# Substitutions in a minibinder against a DUF6894 protein

The target is a DUF6894 domain-containing protein from Bradyrhizobium.

Target sequence: MQRYYFPMIHNGRLQPDGEGEMFGSADLASQYGASVARDIGGDPDYDRVSETVVLVFDGEGAEIARHVVQGD

Starting binder sequence: QELVEARAILYRLDKKTNEIVQQRLRVLVDTSGDKPTAIVSPADDPEKIILKKEISPEDAEKFLKAAEAEQPVVIRIDLEKNKLKVASQ

Backbone model:
Amino acid sequence: MQRYYFPMIHNGRLQPDGEGEMFGSADLASQYGASVARDIGGDPDYDRVSETVVLVFDGEGAEIARHVVQGD
Amino acid sequence: QELVEARAILYRLDKKTNEIVQQRLRVLVDTSGDKPTAIVSPADDPEKIILKKEISPEDAEKFLKAAEAEQPVVIRIDLEKNKLKVASQ
Repeated sequence: MQRYYFPMIHNGRLQPDGEGEMFGSADLASQYGASVARDIGGDPDYDRVSETVVLVFDGEGAEIARHVVQGD
Repeated sequence: QELVEARAILYRLDKKTNEIVQQRLRVLVDTSGDKPTAIVSPADDPEKIILKKEISPEDAEKFLKAAEAEQPVVIRIDLEKNKLKVASQ
């Protein structure tokens, strides 16, 4: 179990994640990050011209994944 | 009587600030009746129930598995339509 962080870059602005979430592996953390990206892109209010990326960092500060949000 | 506590996180776009807002939630899954029921409250105010709704057995299983793994579930809530949707994994 290690803590992973999920900051986002939304329309050029960084939205940090100070709390994070515990996962048993990098694969599980990356899958969670992907589900967040899919959920944001599926929001009817999500602007199709927006640019959003969900980043995944491990507890040592390394970026282990990134997921681009795709709107409907 | 079985109640399982799960953690959930809601993401929404705040159009005023152009920010994606995160809200942490507590979901109690009650499997004692004919259909599973989700009881949702803010994580920091668990006595304030904001939604109580019957959910599919498939969605209940997602909460139960996530609770066992000590992991949050991403959800979407529409309070005006009394709807809850669990994000795909």

Every structure and every verdict on binding comes from computation, not measurement.

1. The first mutant combines L13N, R24K, K53A and I75V, all in binder strands. Leu13 grazes the target's His10, Asp43, Asp45 and Tyr46, Arg24 forms salt bridges with its Glu19 and Glu21, and Lys53 and Ile75 make no lasting contact. Predicted affinity rises above that of the parent, the best design so far, and all four substitutions are kept. Lys24 preserves both bridges, while Asn13 lies near the target's Asp43, Asp45 and Asp47. An amide may suit that acidic patch better than leucine, though no substitution is tested alone.

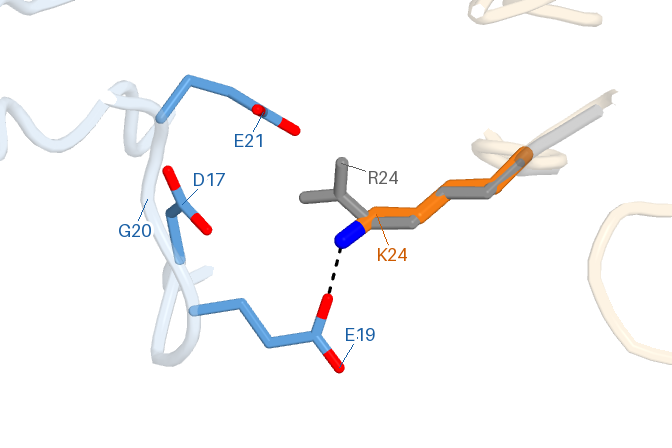
R24K beside target Asp17, Glu19, Gly20 and Glu21, with the old side chain gray, the new one orange and target residues blue. Here and below, any dashes link polar atoms that lie close in one sampled model; the discussion ignores those that don't recur across predictions.

2. L10N changes a first-strand residue with no stable contact, and A87V enlarges a tail residue resting against target Asp39. The binder is expected to grip more tightly than the parent, and both carry forward. Asn10 hydrogen-bonds to Asp39, and Val87 spreads across Ser35, Arg38 and Asp39 of the target helix. Binder Tyr11 and Asn13 also gain backbone hydrogen bonds, suggesting a closer overall fit.

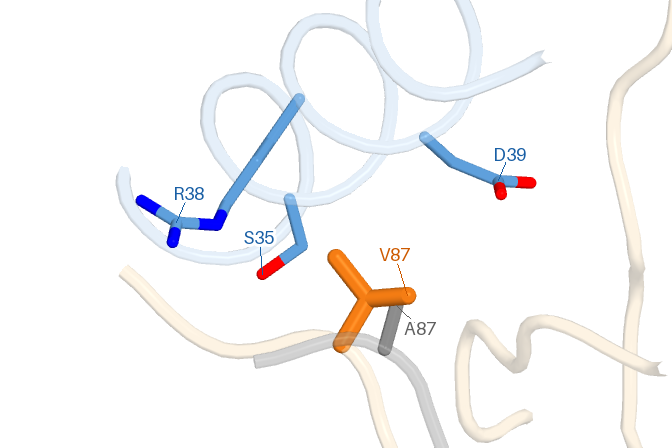
A87V with target Ser35, Arg38 and Asp39.

3. V74M and V75S alter the fifth strand, where Val74 lies against the target's Tyr32, Ser35, Val36 and Asp39, and Val75 just reaches Asp39. The prediction is weaker binding, so the parent stands. Both new residues keep these partners, but binder Val87 loses Ser35 and Arg38. Replacing two strand-favoring valines may unsettle the sheet that supports the tail.

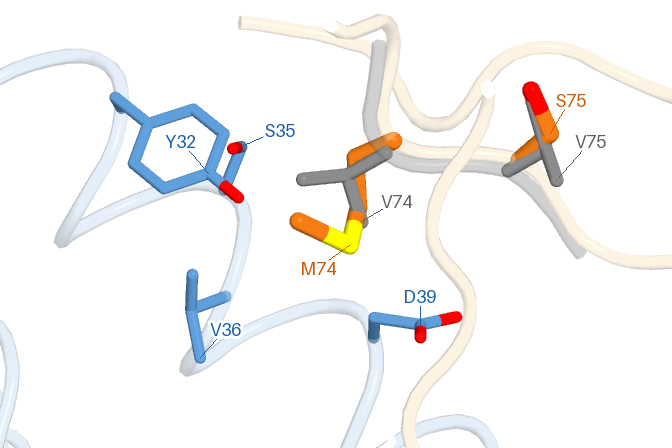
V74M and V75S with target Tyr32, Ser35, Val36 and Asp39.

4. N10H replaces the asparagine bonded to target Asp39. I20L, in the second strand, changes a residue nestled among target Met8, His10 and Ile40, with a backbone hydrogen bond to Gln15. Affinity is predicted to stay about level, and the parent is retained. Both replacements reproduce the old contacts, which probably explains the tolerance.

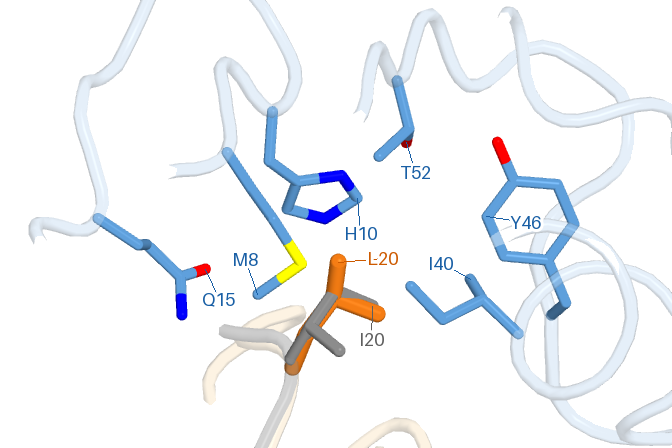
I20L with target Met8, His10, Gln15, Ile40, Tyr46 and Thr52.

5. I9A shortens a first-strand residue that skims target Glu21, Tyr32 and Asp39, while K62A removes a helix lysine with no steady contact. With both made, the modelled grip tightens, and this mutant becomes the parent. Ala9 only brushes Tyr32. Binder Pro72 gains target Phe23 and Arg76 gains Gly42, although Asn10 loses its bond to Asp39. Less bulk may let the sheet settle differently, but the contacts offer no clear explanation.

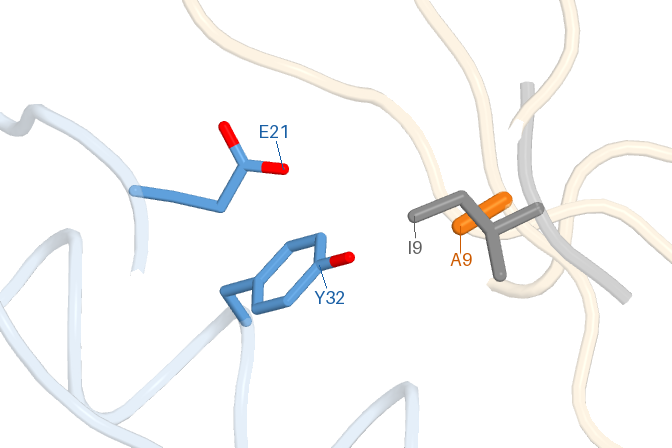
I9A with target Glu21 and Tyr32.

6. I20L is paired with K24Y in the second strand. In this parent, Ile20 reaches target Tyr46 as well as Met8, His10 and Ile40, and Lys24 bridges target Glu19 and Glu21. Predicted binding is far weaker, and the pair is dropped. Leu20 misses Tyr46. Tyr24 lies along the target's acidic loop and hydrogen-bonds to Asp17, but cannot form salt bridges. Since leucine was tolerated in mutant 4, the lost charge is the likelier cause.

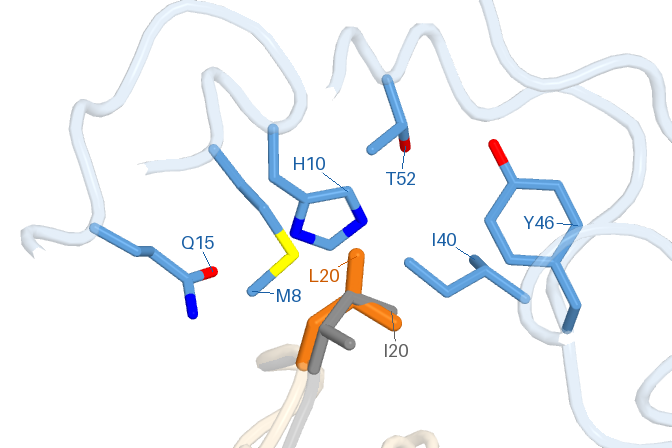
I20L amid target Met8, His10, Gln15, Ile40, Tyr46 and Thr52.

7. R12K changes a first-strand arginine lying against target Asp43, and Q22Y a second-strand glutamine that grazes Tyr32. The mutant's computed affinity sinks far below the parent's, and neither is kept. Lys12 hardly reaches Asp43, and Tyr22 only skims target Asp17 and Glu19. Losing arginine's broad guanidinium group or adding a bulky ring could be responsible, but these small contact changes do not explain so large a fall.

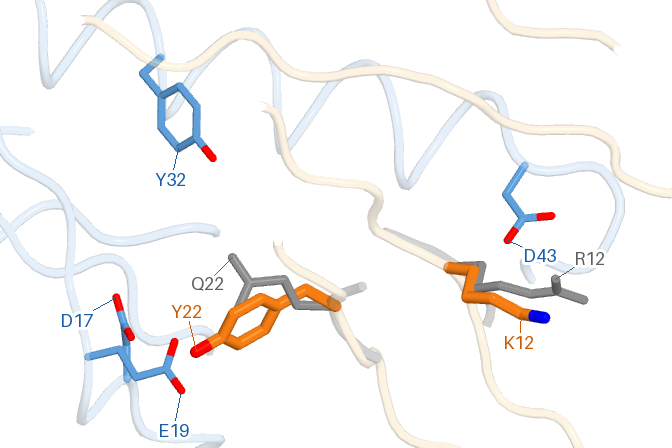
R12K and Q22Y with target Asp17, Glu19, Tyr32 and Asp43.

8. K24N replaces the lysine bridging target Glu19 and Glu21. Q89H changes the terminal residue, which touches target Gln31 and bonds through the backbone to Arg38. The binder is expected to hold more loosely, so the parent remains. Asn24 merely brushes Glu19, while His89 trades Arg38 for Ala34 and hydrogen bonds to Gln31 and Ser35. These new contacts apparently fail to repay the lost ones.

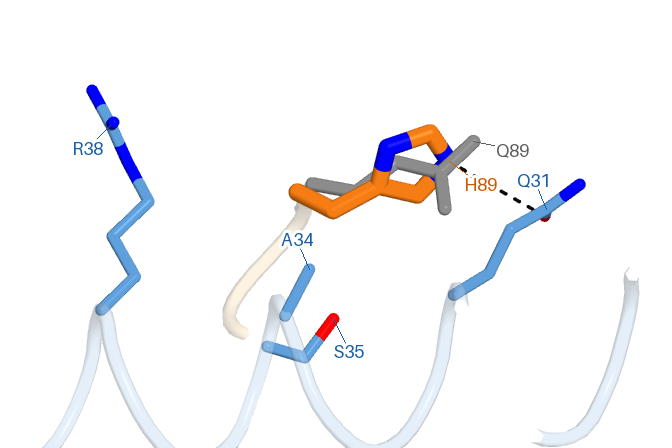
Q89H with target Gln31, Ala34, Ser35 and Arg38.

9. I20L returns with Q22R, changing the isoleucine in the target's Met8, His10, Ile40 and Tyr46 cluster and the glutamine near Tyr32. The predicted result is far worse, and both are discarded. Leu20 again misses Tyr46, while Arg22 forms salt bridges with target Asp17 and Glu19. Added bridges are thus no guarantee of improvement. Position 22 may resist larger side chains, or leucine may cost more in this parent than in the earlier one.

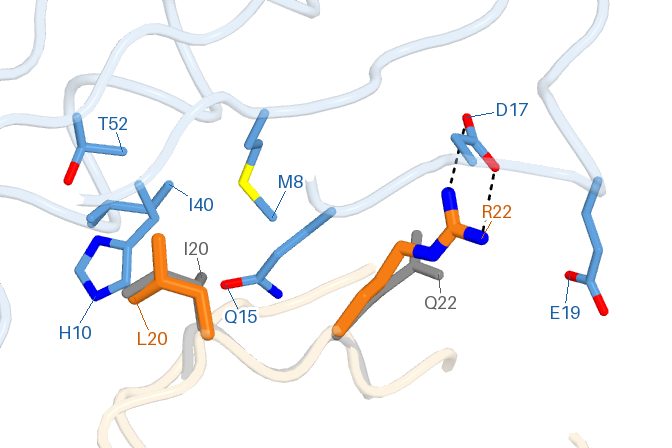
I20L and Q22R with target Met8, His10, Gln15, Asp17, Glu19, Ile40 and Thr52.

10. R12H, I20Y, V75R and S88R arrive together. Arg12 touches target Asp43, Ile20 occupies the cluster around Met8, Val75 grazes Asp39, and the tail's Ser88 makes a backbone bond to Arg38. Modelled affinity falls far below the parent's, and all are rejected. Tyr20 and Arg88 keep the old contacts, but His12 and Arg75 have no lasting partner. Binder Asn13 loses its hydrogen bonds to Asp43 and Asp45, suggesting that the fit along this target loop has loosened.

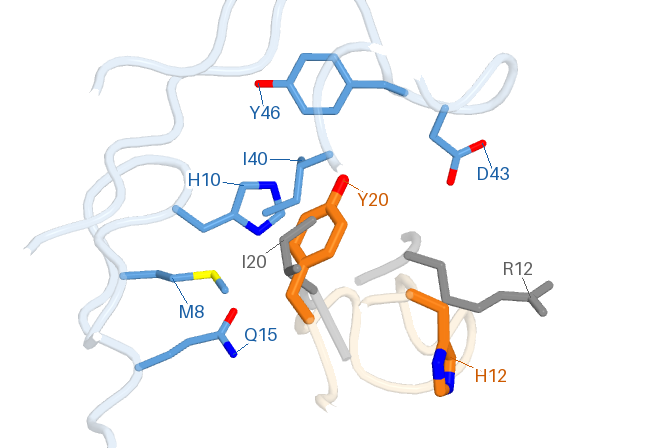
I20Y and R12H with target Met8, His10, Gln15, Ile40, Asp43 and Tyr46.

11. K24D accompanies Q89H, replacing the lysine between target Glu19 and Glu21 and the glutamine beside Gln31 and Arg38. The expected grip is far looser, and the parent stays. The model cannot place this binder reliably, so no new contacts can be assigned. Only position 24 differs from mutant 8, which suggests that repulsion between aspartate and the glutamates adds to the cost of losing lysine.

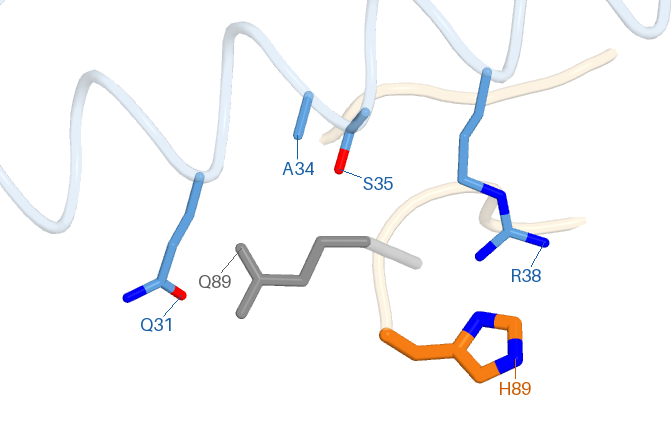
Q89H, with the mutant laid onto the parent's pose, beside target Gln31, Ala34, Ser35 and Arg38.

12. R7K and A9S lie in the first strand, where Arg7 forms a salt bridge with target Glu21 and Ala9 brushes Tyr32. The prediction is poorer binding, and neither carries forward. Lys7 keeps the bridge and Ser9 the light touch, so the contacts leave the decline unexplained. Arginine's ability to make paired hydrogen bonds with a carboxylate may matter.

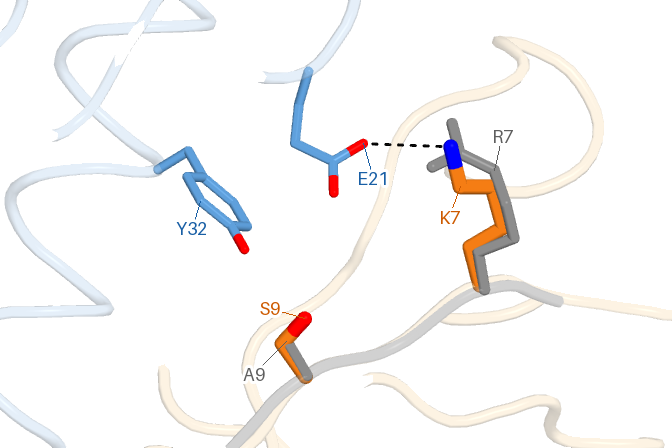
R7K and A9S with target Glu21 and Tyr32.

13. Y11F, N13K, E19K and V74I span three strands. Tyr11 touches target Val36 and makes a backbone bond to Asp39, Asn13 bonds to Asp43 and Asp45, binder Glu19 skims His10 and Gln15, and Val74 sits against the target helix. Predicted affinity drops far below the parent's, and the set is dropped. Phe11 loses the Asp39 bond. Lys13 gives up Asp45 for His10, Tyr46, Ser50 and a salt bridge with Asp47. Lys19 leans on Gln15, and Ile74 keeps valine's partners. The lost hydrogen bonds are plausible causes, though none is isolated.

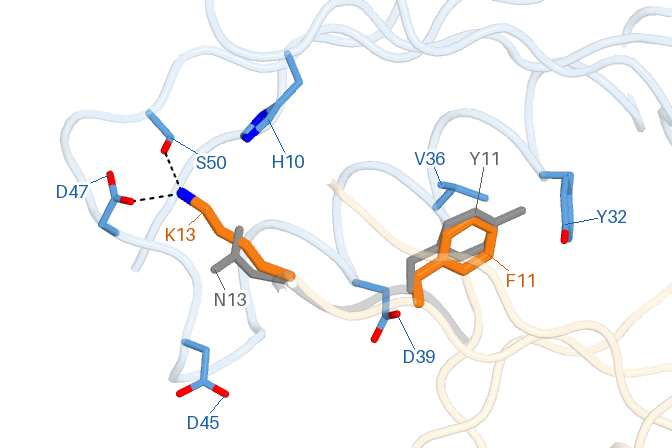
N13K and Y11F with target His10, Tyr32, Val36, Asp39, Asp45, Asp47 and Ser50.

14. K24D is joined by E70Y. Lys24 pairs with the target's two glutamates, while Glu70, in a binder loop, grazes target Met1 and Met22. The computed grip is far looser, leaving the parent in place. The binder shifts on the target, neither new residue finds a steady partner, and Gln89 loses its bond to Arg38. As in mutant 11, charge repulsion at position 24 is the likely cause.

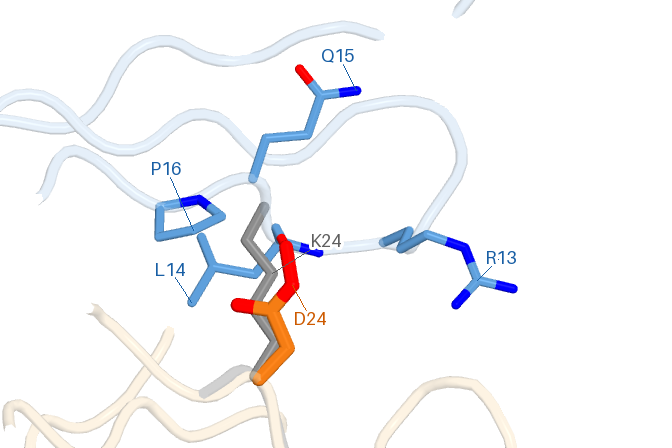
K24D, with the parent laid onto the new pose, beside target Arg13, Leu14, Gln15 and Pro16.

15. V73I changes a fifth-strand residue that skims target Tyr32, and V87Y the tail valine covering Ser35, Arg38 and Asp39. Binding is predicted to worsen, and neither is adopted. Ile73 behaves like valine. Tyr87 loses Ser35 and gains a backbone bond to Arg38, while binder Ser88 and Gln89 lose theirs. The large ring probably displaces the tail.

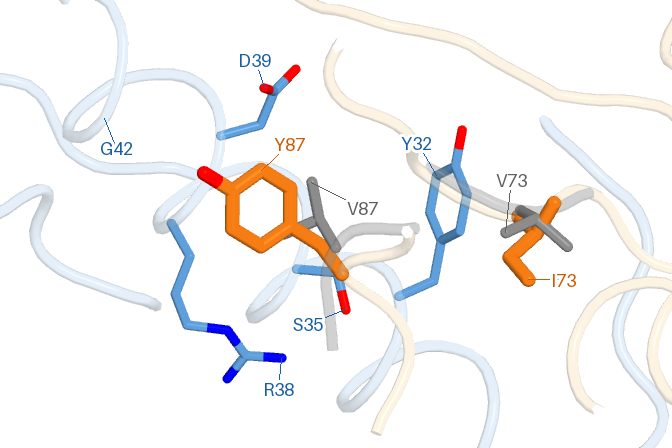
V87Y and V73I with target Tyr32, Ser35, Arg38, Asp39 and Gly42.

16. R7H replaces the arginine paired with target Glu21, and E19N the second-strand glutamate that brushes His10 and Gln15. Expected affinity sinks below that of the parent, which is retained. Asn19 settles against Gln15, but His7 has no stable contact. Shorter and mostly uncharged, histidine is probably a poor partner for Glu21.

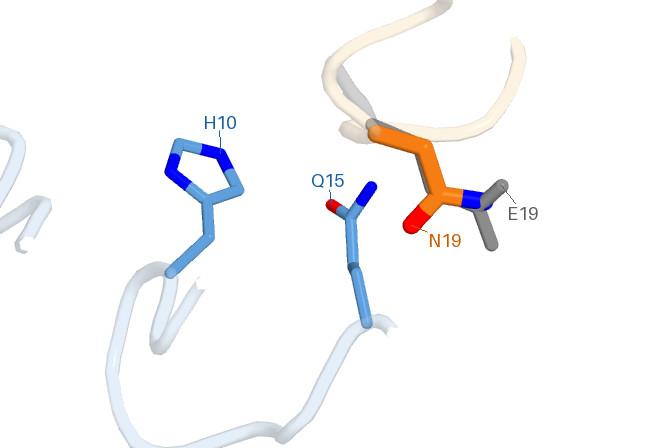
E19N with target His10 and Gln15.

The best design is mutant 5, carrying I9A, L10N, L13N, R24K, K53A, K62A, I75V and A87V. It is predicted to bind far better than the starting design, with a confidently modelled interface.

Final binder sequence: QELVEARAANYRNDKKTNEIVQQKLRVLVDTSGDKPTAIVSPADDPEKIILKAEISPEDAEAFLKAAEAEQPVVVRIDLEKNKLKVVSQ

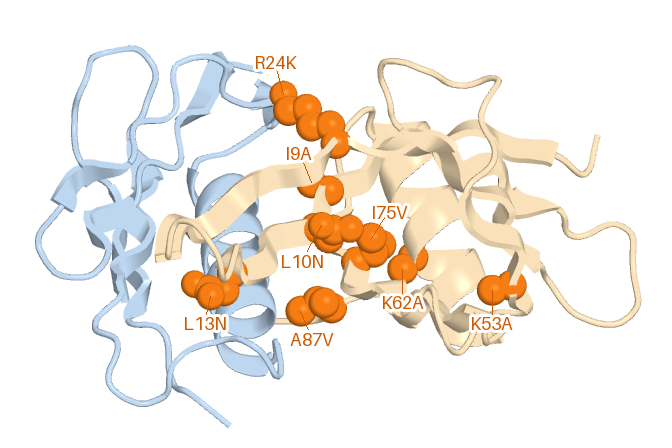
The final complex, with the target pale blue, the binder pale orange and side chains that differ from the start as orange spheres.

The predictions favor positive charge facing the target's Glu19 and Glu21, supplied by binder Arg7 and Lys24. Along the target helix, they favor compact valines at 74 and 87, Tyr11 against Val36, Arg76 paired with Asp39, and a tail whose backbone bonds to Arg38. Binder Ile20 supplies nonpolar packing against target Met8, His10, Ile40 and Tyr46, and Pro72 covers Phe23 and Tyr32. At the target's Asp43 and Asp45, the favored set is Arg12, a small polar Asn13 and Lys15.

The clearest thing to avoid is an acid at position 24. Designs with a neutral residue there, a replacement for Arg7 or Arg12, a larger side chain at 22 or tyrosine at 87 also fare worse in prediction. Since these substitutions all came with others, their individual costs remain inferences.